Mutating a nanobody against an archaeal Receiver domain protein

Target, an archaeal cyclic-phosphate processing Receiver domain-containing protein (possibly one domain of it): MKIYLDDTRTCPQGWTLVMSAELAIDMLKQGAVDTISLDHDLGKNKKTGYDVVKWIEKEVATKGFIPPVIKVHTKNPVGRDNILAAIKNIKRLQEN

Starting nanobody: EVQLVESGGGLVQAGGSLRLSCVASGIDVDLYSMAWYRQPPGNERDWVATIYEDAIVYADSVKGRFTVSRDNAKNTLYLQMNSLEPEDTATYYCWDDGHSIWGQGTLVTVSS

Predicted structure:
Amino acid sequence: MKIYLDDTRTCPQGWTLVMSAELAIDMLKQGAVDTISLDHDLGKNKKTGYDVVKWIEKEVATKGFIPPVIKVHTKNPVGRDNILAAIKNIKRLQEN
Amino acid sequence: EVQLVESGGGLVQAGGSLRLSCVASGIDVDLYSMAWYRQPPGNERDWVATIYEDAIVYADSVKGRFTVSRDNAKNTLYLQMNSLEPEDTATYYCWDDGHSIWGQGTLVTVSS
Repeated sequence: MKIYLDDTRTCPQGWTLVMSAELAIDMLKQGAVDTISLDHDLGKNKKTGYDVVKWIEKEVATKGFIPPVIKVHTKNPVGRDNILAAIKNIKRLQEN
Repeated sequence: EVQLVESGGGLVQAGGSLRLSCVASGIDVDLYSMAWYRQPPGNERDWVATIYEDAIVYADSVKGRFTVSRDNAKNTLYLQMNSLEPEDTATYYCWDDGHSIWGQGTLVTVSS
């Protein structure tokens, strides 16, 4: 399935809206996610889309986790750069 | 005040069925993603299913046996559990992803 990680109700058709990093990670753990699109900011005092991609990176590195297709839709420029760097690391880990 | 209350748990023999309810107040069950989780005794809480609009996704371990549904008039989320196995023994929780809140849980015990 495709999940859209965002704290707003603006979710593209054919995607499942997930508003928390925790639910996204729980679904990822069970192999239920084929594609994820990440916003960074999910609300005050909440984990971010960066926390999700770092969890994926850790599981790929330590457990050979097969990651989903990872996309980014955040408008936060620092968050976008950080997530893109993590995606690049995940691809490098998969190639080796 | 936002509140989720699960009910319908109990003792059932393997192969049996139960229907769990999650009654919401202070929120609408159809506004955001909602999920069912379960916590087996002595283990971490595991994701069971997510519902968003008409889309429902299940964990592989329950696919084909469990069904999520919603009654918007009663503001209630349901989990129909069929073909229960002892491994389904757990406290079952509903989760409102929009407000990041848990219910208090309802215990399901499946005996062999």

The site centered on the target's Thr16 to Val18 strand, the Met19 and Ser20 loop, and the helix carrying Leu23, Asp26 and Met27. The nanobody's CDR1 lay against target Arg9, Leu17, Met19 and Leu23, and CDR2 against Met1, Leu17 and Met27. CDR3 met the loop, while framework Tyr37 and Trp47 covered the helix. Numbering is sequential along each chain and follows no antibody scheme. All structures and binding outcomes here were computed, and none was checked by experiment.

The starting design served as the current lead. A55R replaced a CDR2 alanine that only grazed target Thr16. The mutant was predicted to bind far worse and could not be placed reliably on the target. Arginine may have been too large or unsuitably charged for this edge of the site.

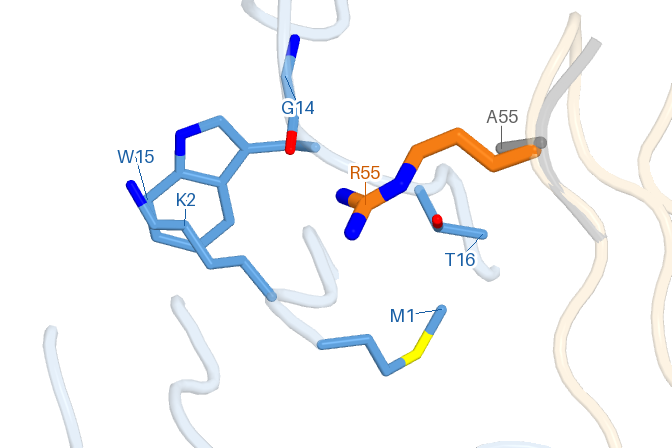
A55R overlaid on the lead's pose, with the old side chain gray, the new one orange, and target residues, including Trp15 and Thr16, blue. The close-ups each come from a single predicted structure, whose polar contacts are dashed; a bond that most other predictions lack is treated as absent in the text.

Y52F, A55R and V57A altered CDR2 where Tyr52 rested on target Leu17, Ala55 grazed Thr16 and Val57 lay against Met1. The combination was computed to be strongly unfavorable, with no dependable binding mode. A55R had done the same alone, so little could be learned about its companions.

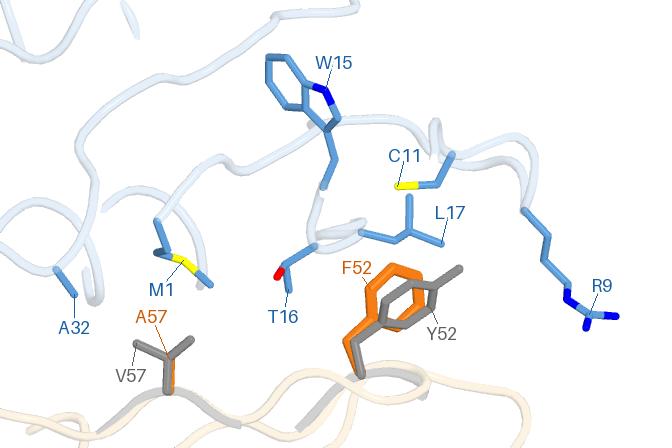
Y52F and V57A overlaid on the lead's pose, near target Met1, Thr16 and Leu17.

S100R lengthened a CDR3 serine that scarcely reached target Lys46. This mutant was predicted to bind better and became the current lead. Arg100 lay along target Ser20 and Lys46 and hydrogen-bonded to the Leu42 backbone. The added reach apparently outweighed the cost of bringing two positive charges together.

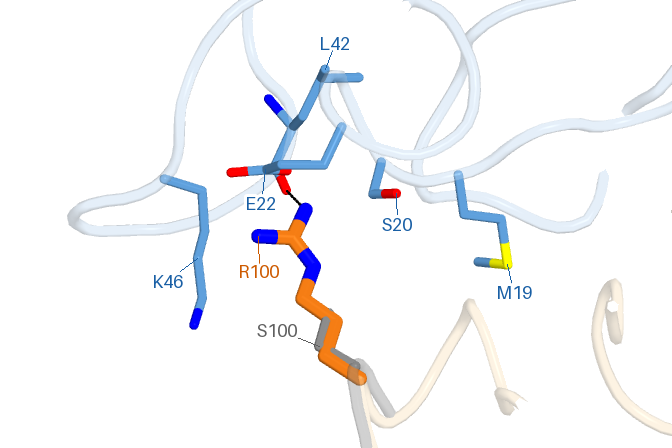
S100R beside target Ser20, Leu42 and Lys46.

D97V replaced a CDR3 aspartate that sat against target Met19, Ser20 and Leu23, hydrogen-bonding to the backbone of the first two and to the Ser20 side chain. Predicted binding was far weaker, and no convincing complex formed. Valine's side chain cannot accept hydrogen bonds, which probably left the target loop without its polar partner.

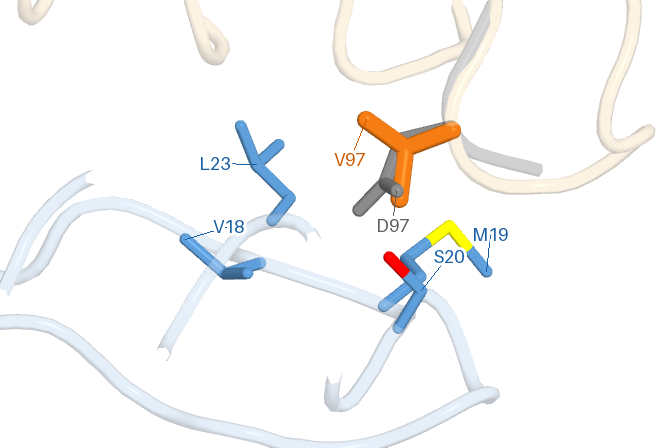
D97V overlaid on the lead's pose, facing target Met19, Ser20 and Leu23.

A35V enlarged a CDR1 alanine in slight contact with target Leu23. The mutant was predicted to bind worse. Val35 did pack against Leu23, and binder Tyr52 gained contact with target Thr16, but binder Asp97 lost its packing against Ser20. The extra bulk may have shifted the nanobody away from a more valuable contact.

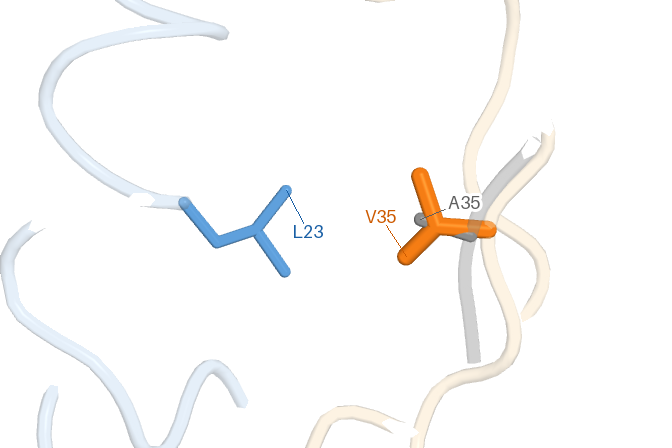
A35V next to target Leu23.

L31Q changed a CDR1 leucine that lay against target Arg9 and hydrogen-bonded to it through its own backbone. The mutation was computed to be highly unfavorable, leaving the nanobody without a reliable placement. Glutamine offers the same backbone, so the loss of nonpolar packing along the arginine seemed the likelier cause.

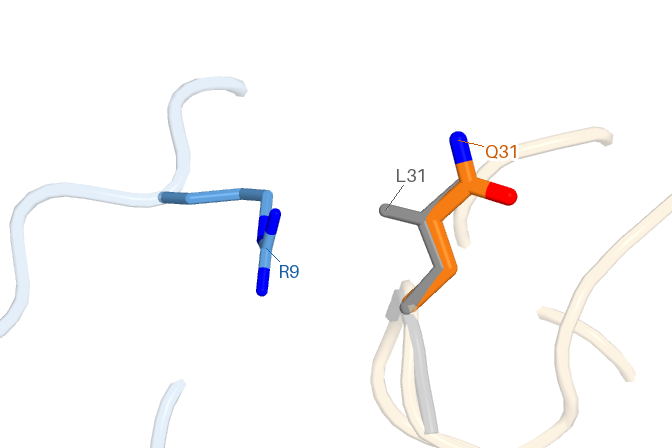
L31Q overlaid on the lead's pose, beside target Arg9.

L31F, Y32R and D97I came together. Binder Leu31 and Tyr32 had both touched target Arg9, Tyr32 had also met Met19, and Asp97 had held the Met19 and Ser20 loop. This mutant was predicted to bind much more weakly, and its position was uncertain. Losing the aspartate could have sufficed, though placing an arginine near target Arg9 may have added repulsion.

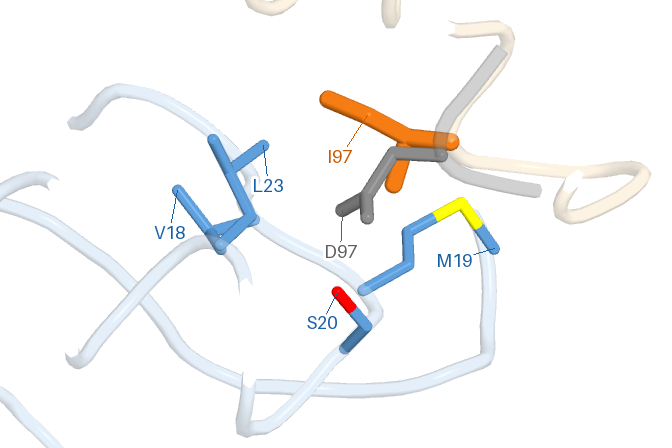
D97I overlaid on the lead's pose, near target Met19, Ser20 and Leu23.

L31M, S33I and D97L changed the binder's contact with target Arg9, the serine bonded to the target's Leu17 backbone, and the loop-binding aspartate. The set was computed to be very unfavorable and gave no trustworthy complex. Replacing hydrogen-bonding groups with hydrocarbon probably hurt, although the effects could not be separated.

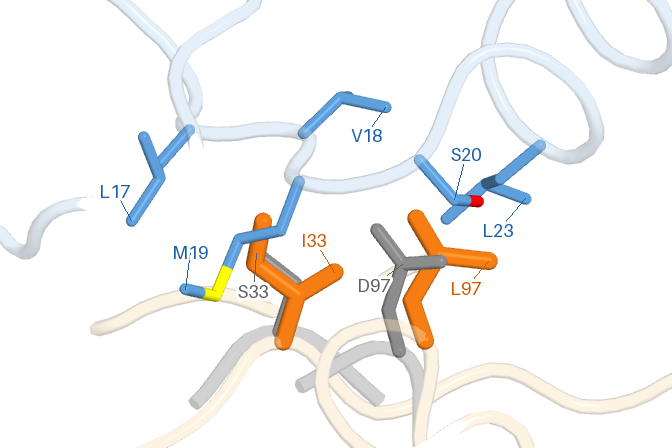
D97L and S33I overlaid on the lead's pose, along target Leu17 to Ser20.

D30S, D97L and R100M replaced a marginal neighbor of target Arg9, the aspartate on the target loop, and the arginine reaching Ser20, Leu42 and Lys46. Binding was predicted to be far worse, with no settled arrangement of the two proteins. The missing Asp97 was again a plausible explanation.

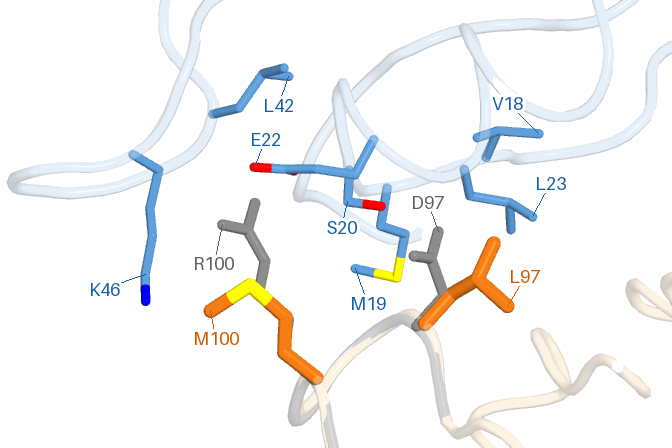
R100M and D97L overlaid on the lead's pose, with target Met19, Ser20 and Lys46.

L31N, A35M and I56L altered the leucine on target Arg9 and residues that brushed target Leu23 and Met1, respectively. The mutant was predicted to bind far more weakly and found no dependable fit. This agreed with the earlier results for a polar residue at 31 and a larger one at 35, without isolating either.

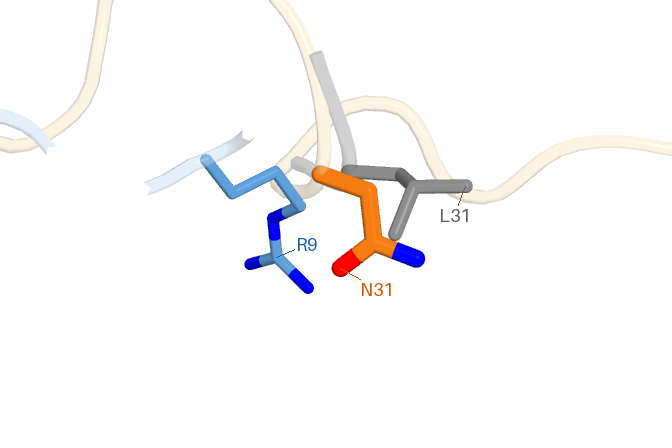
L31N overlaid on the lead's pose, next to target Arg9.

D97S put a small polar residue in place of the aspartate bonded to target Met19 and Ser20. It was computed to be strongly unfavorable, and no reliable complex emerged. Polarity alone seemed insufficient: the loop probably needed the carboxylate's reach, charge or geometry.

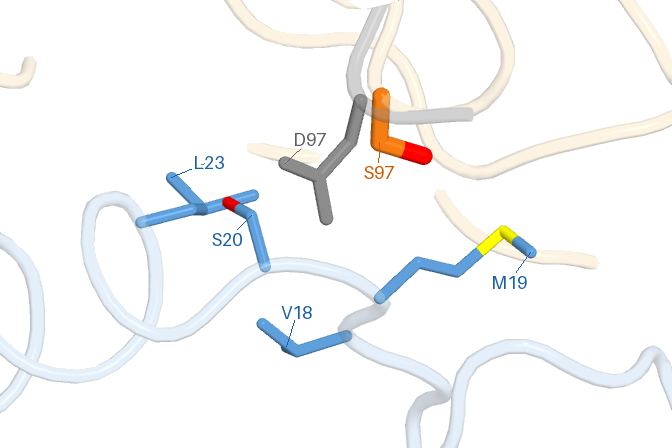
D97S overlaid on the lead's pose, facing target Met19 and Ser20.

V29L, Y52F and G98K spanned all three CDRs. Binder Val29 had no persistent target contact, Tyr52 rested on target Leu17, and Gly98 just reached Met19. Predicted to bind more tightly, this mutant became the current lead, with S100R retained. Lys98 formed a salt bridge with target Asp7, hydrogen-bonded to its backbone and lay against Met19. Phe52 stayed on Leu17, and Leu29 remained out of steady contact. Binder Ala35 and Val57 gained packing against target Leu23 and Thr16, respectively, while Tyr32 lost its contact with Arg9. The lysine's new interactions offered a plausible reason, but no mutant tested it alone.

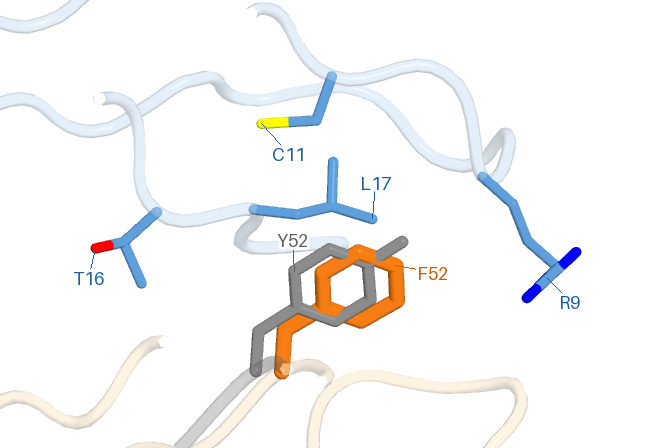
Y52F among target Arg9, Cys11, Thr16 and Leu17.

R100W exchanged the arginine lying along target Ser20 and Lys46 for an aromatic residue. The mutant was predicted to bind much worse. Trp100 kept both contacts, added target Glu22 and removed the like-charge pairing, so the contacts did not explain the loss.

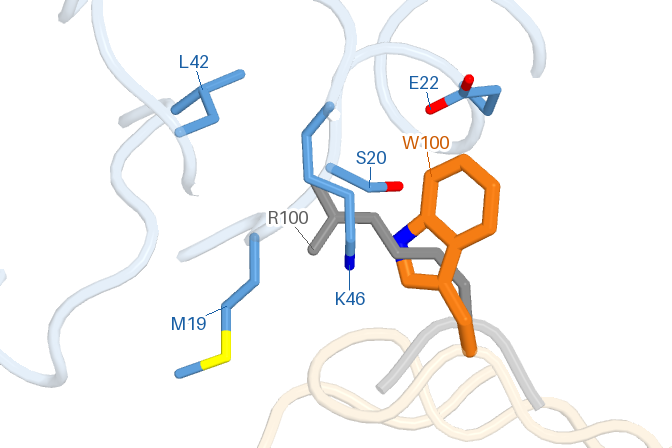
R100W near target Ser20, Glu22 and Lys46.

F52H, A55N and R100L changed the residues resting on target Leu17, on Thr16, and on Ser20 and Lys46, respectively. Predicted binding was about the same, and the current lead was kept. His52 stayed on Leu17, Asn55 kept Thr16 and hydrogen-bonded to the target's Trp15 backbone, and Leu100 retained only Lys46. The backbone of binder Lys98 also bonded to Lys46. Gains and losses may have canceled.

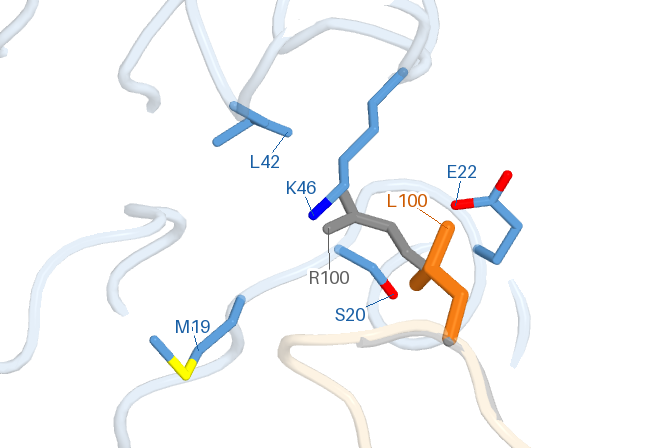
R100L with target Ser20, Leu42 and Lys46.

S33Q, T50D and D97M replaced the serine on target Leu17 and Met19, the threonine against Met27, and the aspartate on the target loop. The combination was computed to be highly unfavorable, with no credible placement. Besides removing Asp97, it set a charge beside nonpolar Met27, which may have cost more.

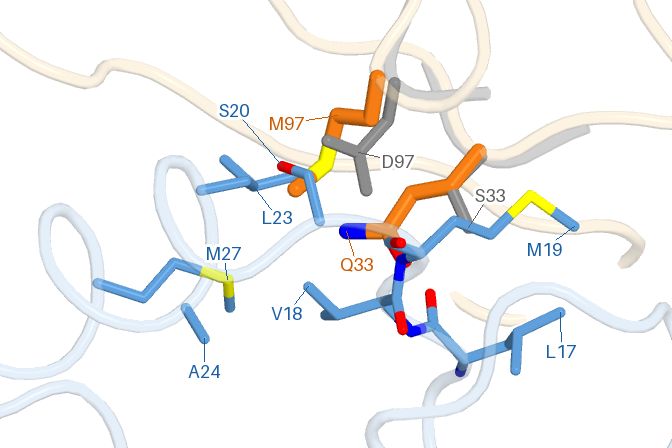
D97M and S33Q overlaid on the lead's pose, near target Leu17, Met19, Ser20 and Leu23.

R100I put a branched nonpolar residue where the arginine met target Ser20 and Lys46. This mutant was predicted to bind far more weakly. Ile100 kept both contacts and the binder's Lys98 backbone bonded to Lys46, while binder Ala55 lost its packing against target Thr16. These modest shifts did not clearly account for so large a drop.

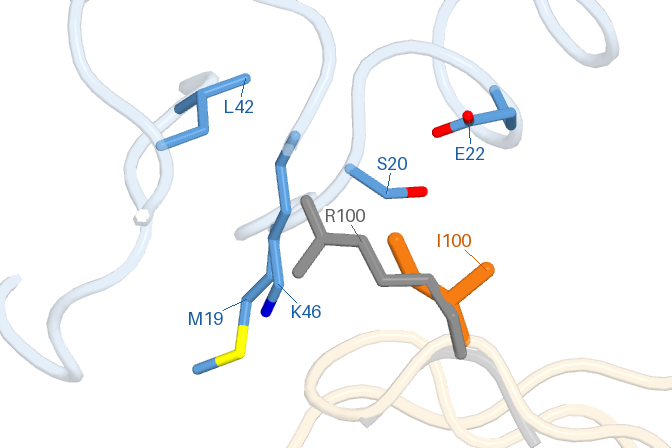
R100I beside target Ser20, Glu22 and Lys46.

The best design carried V29L, Y52F, G98K and S100R, had a confidently modelled interface, and was predicted to bind far better than the start: EVQLVESGGGLVQAGGSLRLSCVASGIDLDLYSMAWYRQPPGNERDWVATIFEDAIVYADSVKGRFTVSRDNAKNTLYLQMNSLEPEDTATYYCWDDKHRIWGQGTLVTVSS

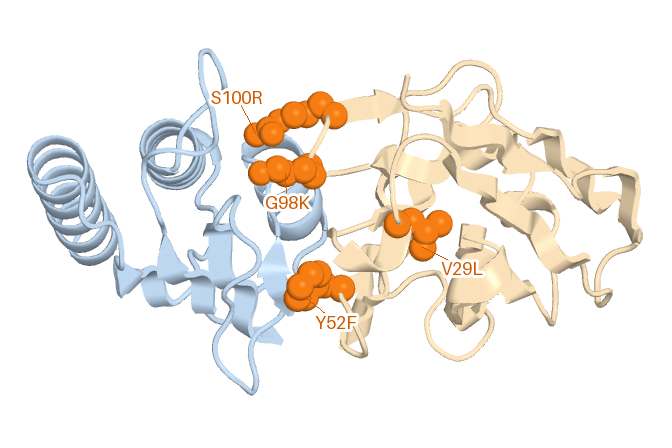
The final complex, with the target pale blue, the nanobody pale orange, and the V29L, Y52F, G98K and S100R side chains as orange spheres.

Most consistently, the predictions favored an aspartate at binder position 97, hydrogen-bonded to the target's Met19 and Ser20 loop. Every mutant lacking it fared far worse. They also favored leucine at 31 against target Arg9, a small alanine at 35 beside Leu23, and arginine at 100 along Ser20 and Lys46. Lysine at 98, paired with target Asp7, and phenylalanine at 52, on Leu17, belonged to a favorable combination. Binder Ser33 on the target strand, Glu53 salt-bridged to Arg9, and Tyr37, Trp47, Thr50 and Val57 along the helix also supported the modelled interface, though none was tested alone.

The predictions argued against glutamine at 31, added bulk at 35, arginine at 55, and tryptophan or isoleucine at 100. Asparagine at 55 and leucine at 100 were tolerated, but were seen only in combination. Extra packing did not by itself improve predicted binding, and both favorable steps preserved Asp97 while adding long, positively charged side chains to CDR3.